# Editing a minibinder against a cupin domain

The target is a cupin type-2 domain-containing protein: MTDGTKNAQKGNDMSESAFDQTFPLGEPNDAYAQYFTGQSYNALLADGSVPVSNITFEPGCRNNWHIHHGTAGGGDQILLCTAGSGWYQADGEEAVSMEPGSAIRVPAGTKHWHGAKADSWFSHVAFITPGEGLRNEWLEPVSDDEYPTRQQNGQNA

The starting design is a 73-residue helical minibinder: MPELSIAEFAREAPRDILAVSQVYGGDMTYDELRELMRERFEGRRDPNGVDLAAFAASLSDEDLDRVFALLMI

Predicted structure:
């Protein structure tokens, strides 16, 4: 019994139905599509002086290299992995695995990227420390050669 | 009178706001940013008729930081 319905269901349904998480998936992250490889989602969890969002990445999805800017203590990004498995990489450093419970502070001015591992969904809560001159600088895509599908064992080899 | 919140503004034209923020660099002042947004949104209204250029020009420095905090993911 190898009909295409089961294969199609497995491909699509596993993307959505296989990923249980505590916070809402939210909406497709269409405004940022040009700065991402793959599909991501954004749910605003709390608004105010420090907006807090849940960002979800489908397997293989990652943002481009980018920089968060800010002064007066602002522009650091806090990433708290709550579900799935992902990567974080600062320019010039090895990619590090993010698992539920992982917490990363990305200092303002750091060129970096983050996203799901090739075989996993990934969600993190994110917010930016308050301050002045807050903005993103989006840079190049993370190429397939840089993306650690070849190096899933590198962190534990 | 139609109203527009900071969060609604950030969602109304996120691609345009992001594009303005890509104009260089750490040197852009808040006044320059407001002016670039005013120019980008000239002649544009949200679905409820709010003049987006006037709205952007009225944002305080603190409000601008809140817009970008919402858009930094």
């Amino acid at each position: 019994m190898t009909d295409g319905t089961k294969n199609a269901q497995k491909g699509n349904d596993m993307s959505e139905s296989a990923f249980d998480q505590t916070f809402p998936l939210g909406e497709p992250n269409d405004a940022y599509a040009q700065y991402f490889t793959g599909q991501s989602y954004n749910a605003l969890l709390a608004d105010g002086s420090v907006p807090v969002s849940n960002i979800t990445f489908e397997p293989g999805c990652r943002n481009n290299w980018h920089i968060h800017h800010g002064t007066a203590g602002g522009g650091d990004q806090i990433l708290l992995c709550t579900a799935g498995s992902g990567w974080y990489q600062a320019d010039g450093e090895e990619a590090v695995s993010m698992e539920p419970g992982s917490a990363i502070r990305v200092p303002a001015g750091t060129k970096h990227w983050h996203g799901a591992k090739a075989d996993s969904w990934f969600s993190h809560v994110a917010f930016i420390t308050p301050g002045e001159g807050l903005r993103n600088e989006w840079l190049e895509p993370v190429s397939d050669d840089e993306y650690p599908t070849r190096q899933q064992n590198g962190q534990n080899a | 009178m139609p109203e527009l919140s900071i969060a609604e503004f950030a969602r109304e034209a996120p691609r345009d706001i992001l594009a303005v923020s890509q104009v260089y660099g750490g040197d852009m002042t808040y006044d320059e940013l407001r002016e670039l947004m005013r120019e980008r949104f000239e002649g544009r209204r949200d679905p409820n008729g709010v003049d987006l250029a006037a709205f952007a020009a009225s944002l305080s420095d603190e409000d601008l930081d809140r817009v970008f905090a919402l858009l930094m993911i």

The binder's second helix lies along target Ala31, Tyr32 and Tyr35 and reaches Arg135 and Trp138. Its fifth helix meets target Leu44, Pro51 and the loop from Glu132 to Leu134, while its tail settles among largely hydrophobic side chains.

All structures and binding effects here are computed estimates that only experiments could confirm. Each step edits the template, meaning the best design so far, and is compared with it.

## Step 1: R11L and M72E

Binder Arg11, in the first helix, grazes target Leu44. Met72, in the tail, nestles among target His68, Ile128, Leu134, Arg135 and Asn136.

It would seem that R11L with M72E leaves predicted affinity far lower, and the template stays. No reliable placement emerges for the variant. Burying a carboxylate beside isoleucine and leucine is a likely cost, though the two edits are not separated.

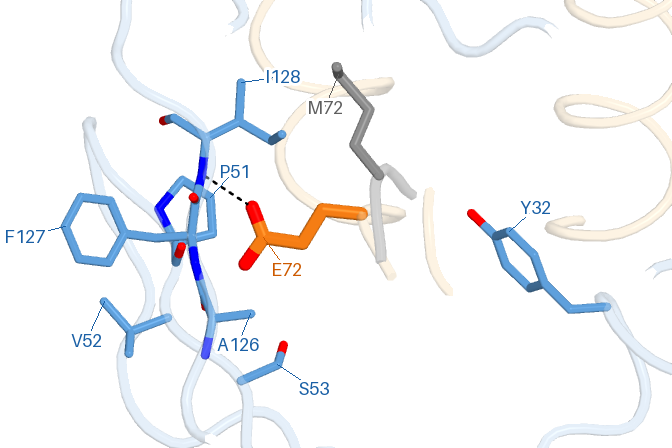
M72E near target Tyr32, Pro51 and Ile128, with the old side chain gray, the new one orange and target residues blue. The close-ups each come from a single predicted structure, whose polar contacts are dashed; only those that persist from model to model count as bonds in the text.

## Step 2: A7P and L18K

Binder Ala7, in the first helix, just reaches target Asp47. Leu18, in the second, rests against target Tyr32 and Tyr35.

Scored against the target, A7P with L18K shows a large predicted loss in affinity, so neither is kept. The binding mode becomes uncertain. Either edit could be responsible: proline disrupts helical hydrogen bonding, and lysine brings charge to an aromatic patch.

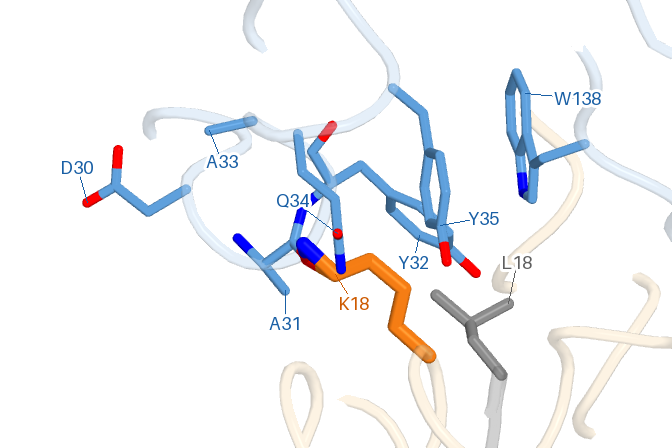
L18K beside target Ala31, Tyr32 and Tyr35.

## Step 3: G25T

Binder Gly25, in the loop after the second helix, hydrogen-bonds through its backbone to target Arg135.

The way I see it, G25T is a gain for predicted binding, and it joins the template. Thr25 itself only brushes Arg135, but binder Tyr24 now leans on that arginine. Binder Leu18 adds contact with target Ala31, and Arg66 bonds to the backbone of target Gly48. Meanwhile, binder Phe68 leaves target Leu134 and Arg135, and Ala69 leaves Pro51. The benefit probably comes from this resettling, perhaps because threonine restricts the loop.

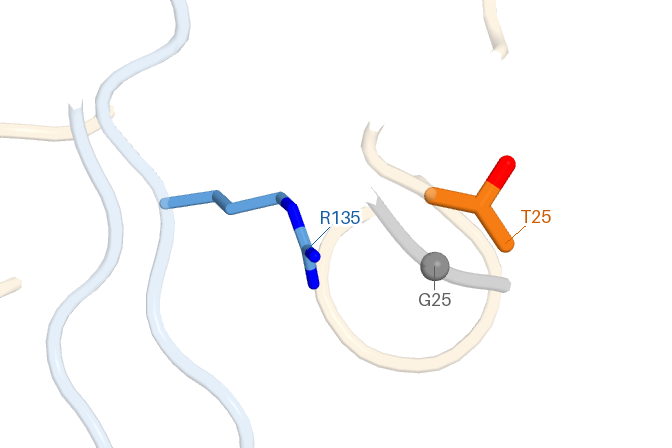
G25T next to target Arg135.

## Step 4: R11Q and Q22E

In this template, binder Arg11 has no lasting target contact. Gln22, in the second helix, lightly touches target Tyr35, Asn136 and Trp138.

The R11Q and Q22E pair is expected to improve binding, and both are carried forward. Gln11 grazes target Leu44, while Glu22 lies against Tyr35 and hydrogen-bonds to it. A carboxylate is a good acceptor for a tyrosine hydroxyl, which offers an explanation, but neither edit is tested alone.

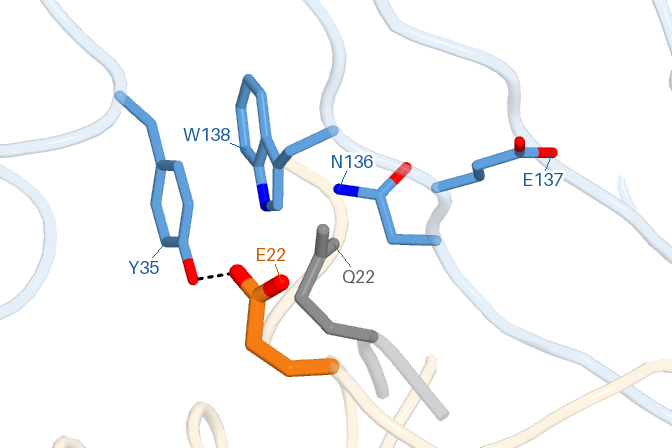
Q22E with target Tyr35, Asn136 and Trp138.

## Step 5: L70P

Binder Leu70, near the end of the fifth helix, sits against target Pro51.

The modelled interface after L70P is plausibly much less stable, and leucine stays. The variant finds no dependable position on the target. Proline offers less hydrophobic reach and lacks a backbone NH, so it may distort the turn leading into the tail.

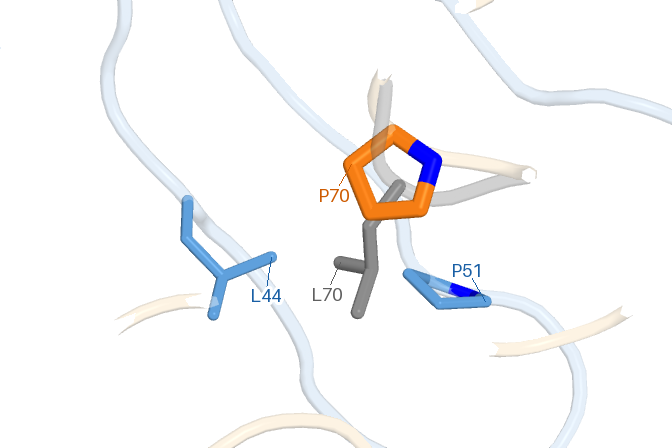
L70P near target Leu44 and Pro51.

## Step 6: P14Y and L18F

Both positions lie in the binder's second helix. Pro14 contacts target Ala31, and Leu18 covers Ala31, Tyr32 and Tyr35.

It would seem that P14Y with L18F leaves computed affinity much lower, and both are dropped. Tyr14 touches target Ala31 and Tyr32 and bonds to their backbones, but Phe18 has no steady partner. New contacts form, including binder Ala19 with target Gln34 and binder Met28 and Leu33 with Arg135. Established ones vanish: Arg15 with Ala31, Glu22 with Tyr35, and Tyr24's backbone bond to Arg135. The two bulky rings appear to shift the helix out of its seat.

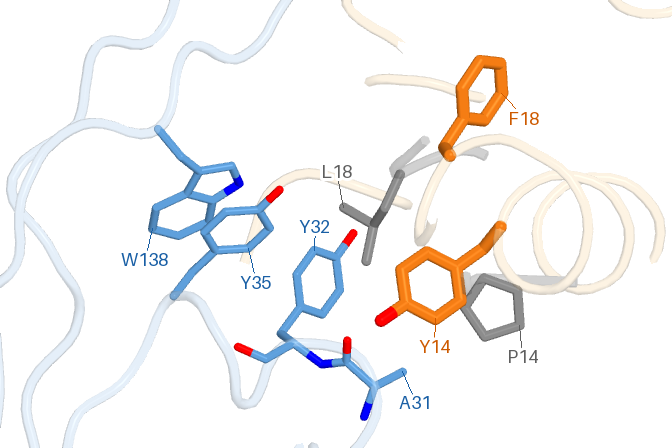
P14Y and L18F facing target Ala31, Tyr32, Tyr35 and Trp138.

## Step 7: R15Y and D65V

Binder Arg15, in the second helix, rests on target Ala31. Asp65, in the fifth, lies against target Glu132 and Leu134 and hydrogen-bonds to the backbone of Gly133 and Leu134.

Variant R15Y with D65V shows a steep drop in predicted affinity, leaving the template unchanged. No trustworthy complex emerges. Valine's side chain cannot accept hydrogen bonds from the target loop, a likely cost, though Tyr15 may contribute too.

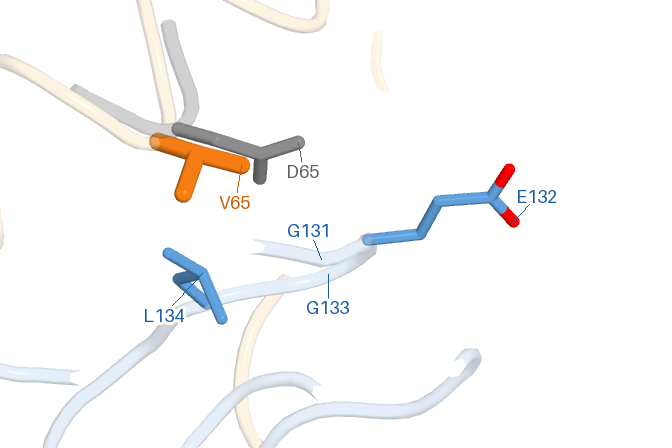
D65V, with the variant laid onto the earlier design's pose, beside target Gly131 through Leu134.

## Step 8: P14A

Binder Pro14 presses its ring against target Ala31.

As I read the prediction, P14A is a large loss for binding, so proline remains. Ala14 hardly reaches Ala31. That small contact alone seems insufficient to explain the drop; proline may also set the shape of the start of the second helix.

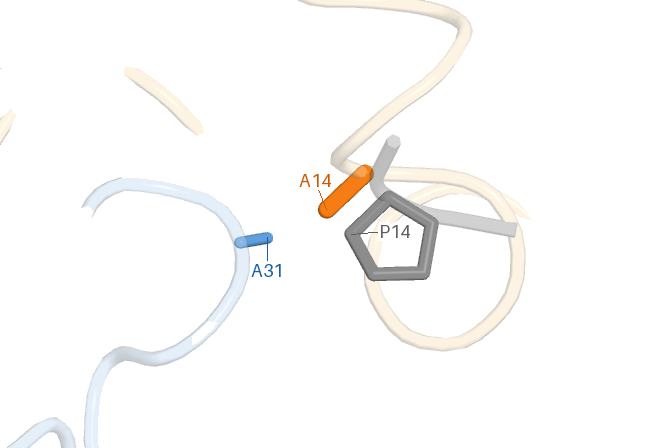
P14A opposite target Ala31.

## Step 9: S21E and L71F

Binder Ser21, in the second helix, hydrogen-bonds to the backbone of target Asn136. Leu71, ending the fifth helix, contacts target Tyr32.

Together, S21E and L71F are expected to improve binding, and both enter the template. Glu21 keeps the backbone bond and also lies along target Arg135 and Asn136. Phe71 stays against Tyr32, with its backbone bonding to Tyr32 and Asn136. Binder Ala69 and Leu70 regain contact with target Pro51 and Leu44, respectively, and Ile73's backbone bonds to Gln77. The larger side chains may fill the site better, although their shares are unresolved.

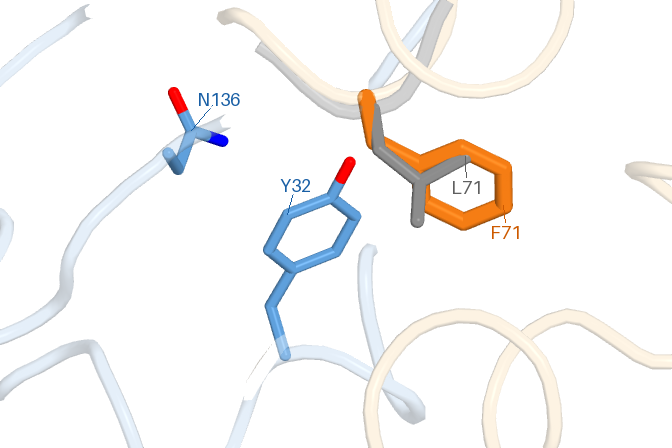
L71F near target Tyr32 and Asn136.

## Step 10: R40E and F71L

Binder Arg40, in the third helix, has no persistent target contact. Phe71 holds the contacts with target Tyr32 and Asn136 just described.

The predicted interface after R40E and F71L is plausibly far less stable, and neither is adopted. Glu40 also stays clear of the target. Leu71 still touches Tyr32 but loses both backbone bonds, while binder Leu18 leaves target Ala31 and Glu21 leaves Arg135. This suggests the ring helps position the backbone, though the charge reversal at 40 could also matter.

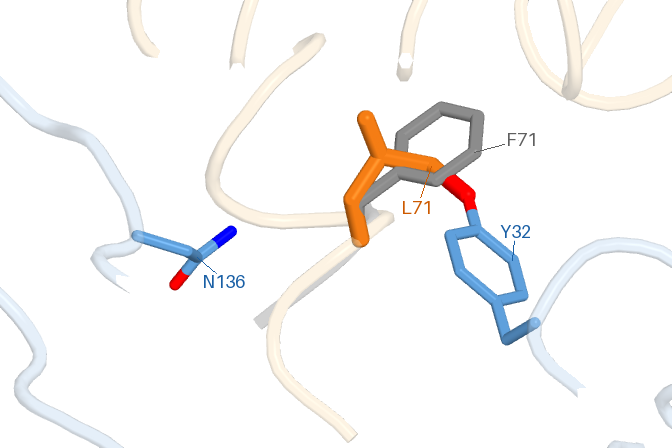
F71L near target Tyr32 and Asn136.

## Step 11: E21A

Binder Glu21 runs along target Arg135 and Asn136, bonding to the latter's backbone.

It would seem that E21A leaves predicted affinity far lower, so glutamate stays. Ala21 only skims Asn136, and binder Arg66 loses its salt bridge to target Asp47 and its bond to Gly48. A methyl group can neither reach as far nor hydrogen-bond, and the loss apparently loosens distant contacts too.

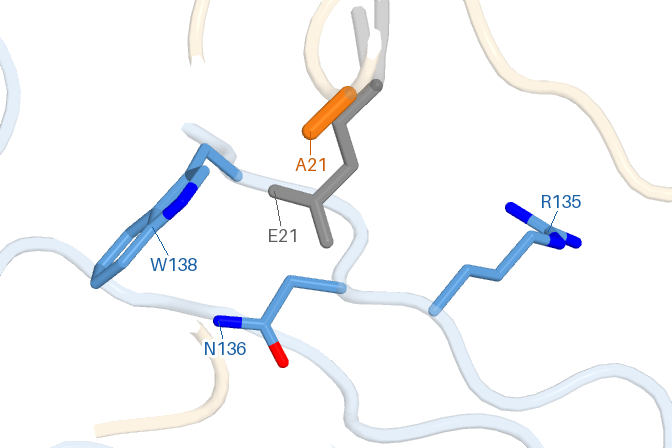
E21A beside target Arg135, Asn136 and Trp138.

## Step 12: R44K and L70F

Binder Arg44 sits in a loop without steady target contact. Binder Leu70 lies against target Leu44 and Pro51.

Scored against the target, R44K with L70F shows essentially no change in predicted affinity, and the template is retained. Lys44 remains unengaged, Phe70 touches the same partners as leucine, and binder Arg66 no longer rests on target Gly48. This patch seems to accept either hydrophobic side chain.

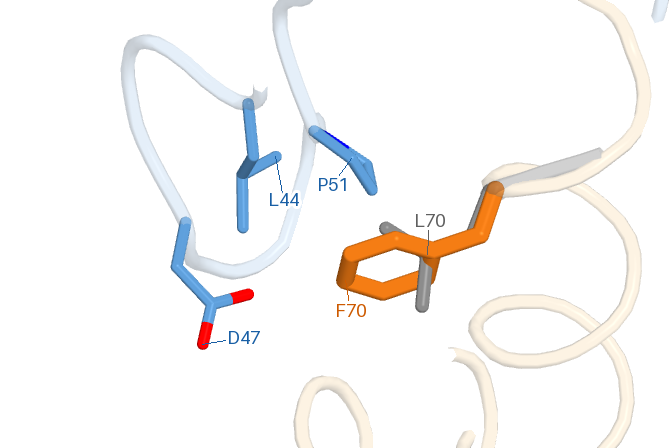
L70F near target Leu44, Asp47 and Pro51.

## Step 13: E3T and E12N

Binder Glu3, in the opening loop, and Glu12, in the first helix, have no regular target partners.

The way I see it, E3T with E12N is a non-event for predicted binding, and neither is kept. The replacements form no steady contacts either, so these two charges probably matter little to the interface.

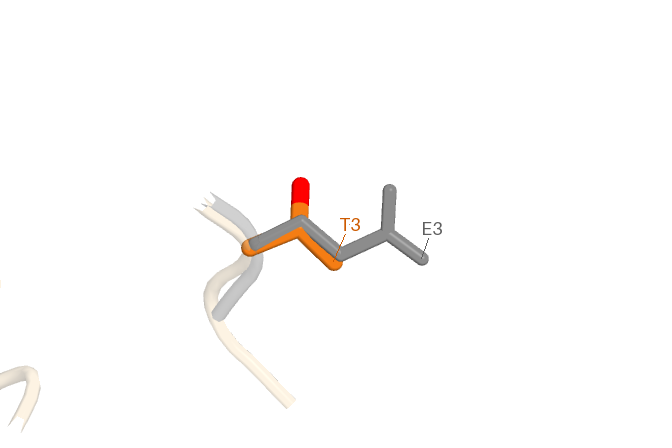
E3T, with no target residue close enough to draw.

## Step 14: D46S

Binder Asp46 lies in a loop away from the target.

D46S is expected to leave binding about as it is, and the template stands. Serine does not reach the target either, which likely explains the indifference.

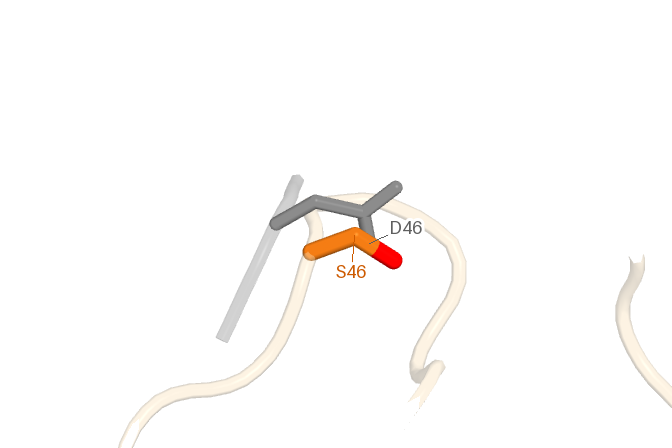
D46S, with no target residue in drawing range.

## Step 15: E21D

Binder Glu21 contacts target Arg135 and Asn136. Aspartate carries the same charge on a chain one carbon shorter.

The modelled interface after E21D is plausibly much less stable, so Glu21 remains. Asp21 scarcely touches Asn136. Binder Tyr24 loses its hold on Arg135 and Phe71 its bond to Asn136, and a new backbone bond from Ile73 to target His114 does not compensate. Charge alone appears insufficient here, and reach seems to matter.

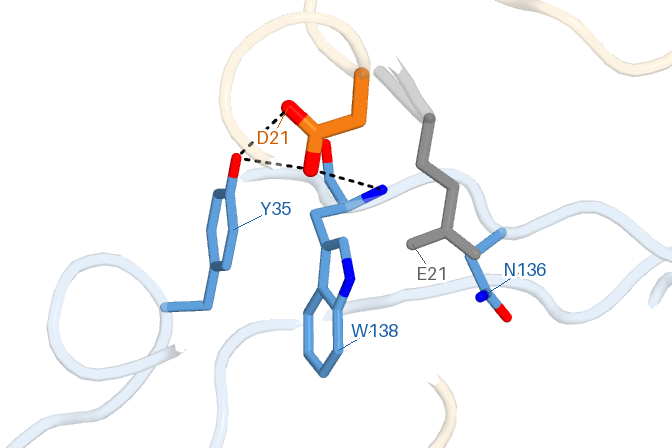
E21D, with the old binder laid onto the new pose, near target Tyr35, Asn136 and Trp138.

## Step 16: A7W and E21A

Binder Ala7 makes glancing contact with target Leu44 and Asp47, while Glu21 engages Arg135 and Asn136.

It would seem that A7W with E21A leaves computed affinity far lower, and both are discarded. Trp7 settles on target Leu44, but Ala21 only grazes Asn136. Binder Arg66, Ala69 and Leu70 lose contacts with target Asp47, Pro51 and Leu44, respectively. E21A alone already brings a large predicted loss, and tryptophan does not rescue it.

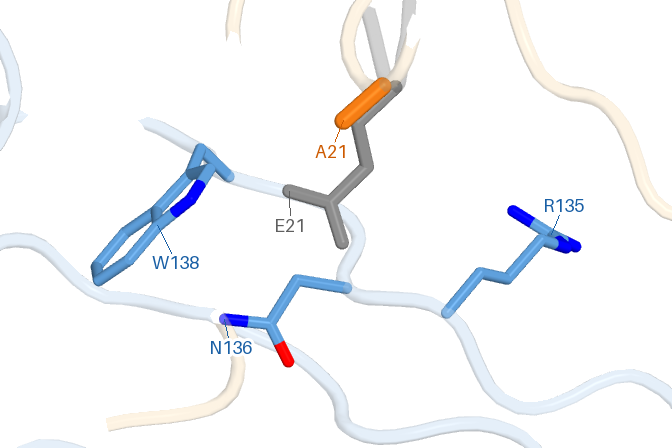
E21A alongside target Arg135, Asn136 and Trp138.

## What this target wants

The best design carries R11Q, S21E, Q22E, G25T and L71F: MPELSIAEFAQEAPRDILAVEEVYTGDMTYDELRELMRERFEGRRDPNGVDLAAFAASLSDEDLDRVFALFMI

It is predicted to bind far better than the starting design, with a confidently modelled interface.

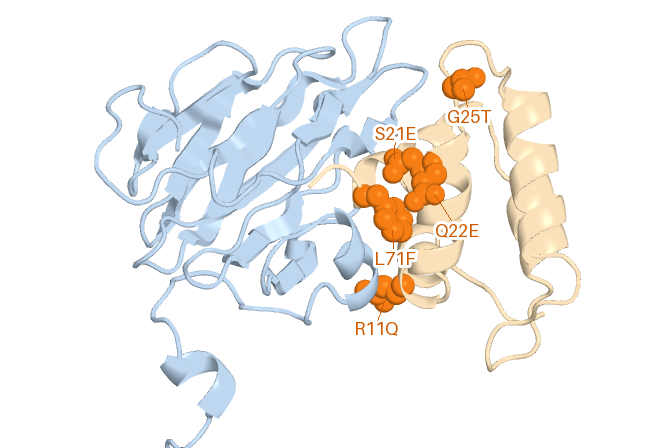
The whole final complex, with the target pale blue, the binder pale orange and side chains that differ from the start as orange spheres.

Along the binder's second helix, the predictions favor Pro14 and Leu18 against target Ala31 and its neighboring tyrosines. They favor glutamate at 21, long enough to lie along target Arg135 while bonding to Asn136. Thr25 helps, apparently indirectly, and Glu22 supplies a bond to target Tyr35, though its benefit is seen only together with Gln11.

In the fifth helix, the favored design uses Asp65 to bond to the target's Gly133 and Leu134 backbone, and Arg66 to pair with Asp47. Position 70 takes leucine or phenylalanine against target Leu44 and Pro51. Phe71 meets target Tyr32, and the tail stays hydrophobic, with Met72 by Ile128 and Leu134 and Ile73 by Tyr32, Phe36 and Ile55. The evidence for 65, 71 and 72 comes from paired edits, and that for 66 and 73 from contacts alone.

The predictions argue against alanine at 14, alanine or aspartate at 21, and proline at 70. More tentatively, they discourage charge at 18 or 72, paired aromatic rings at 14 and 18, and a nonpolar residue at 65. The edits tried at binder positions 3, 12, 44 and 46, away from the interface, make little predicted difference.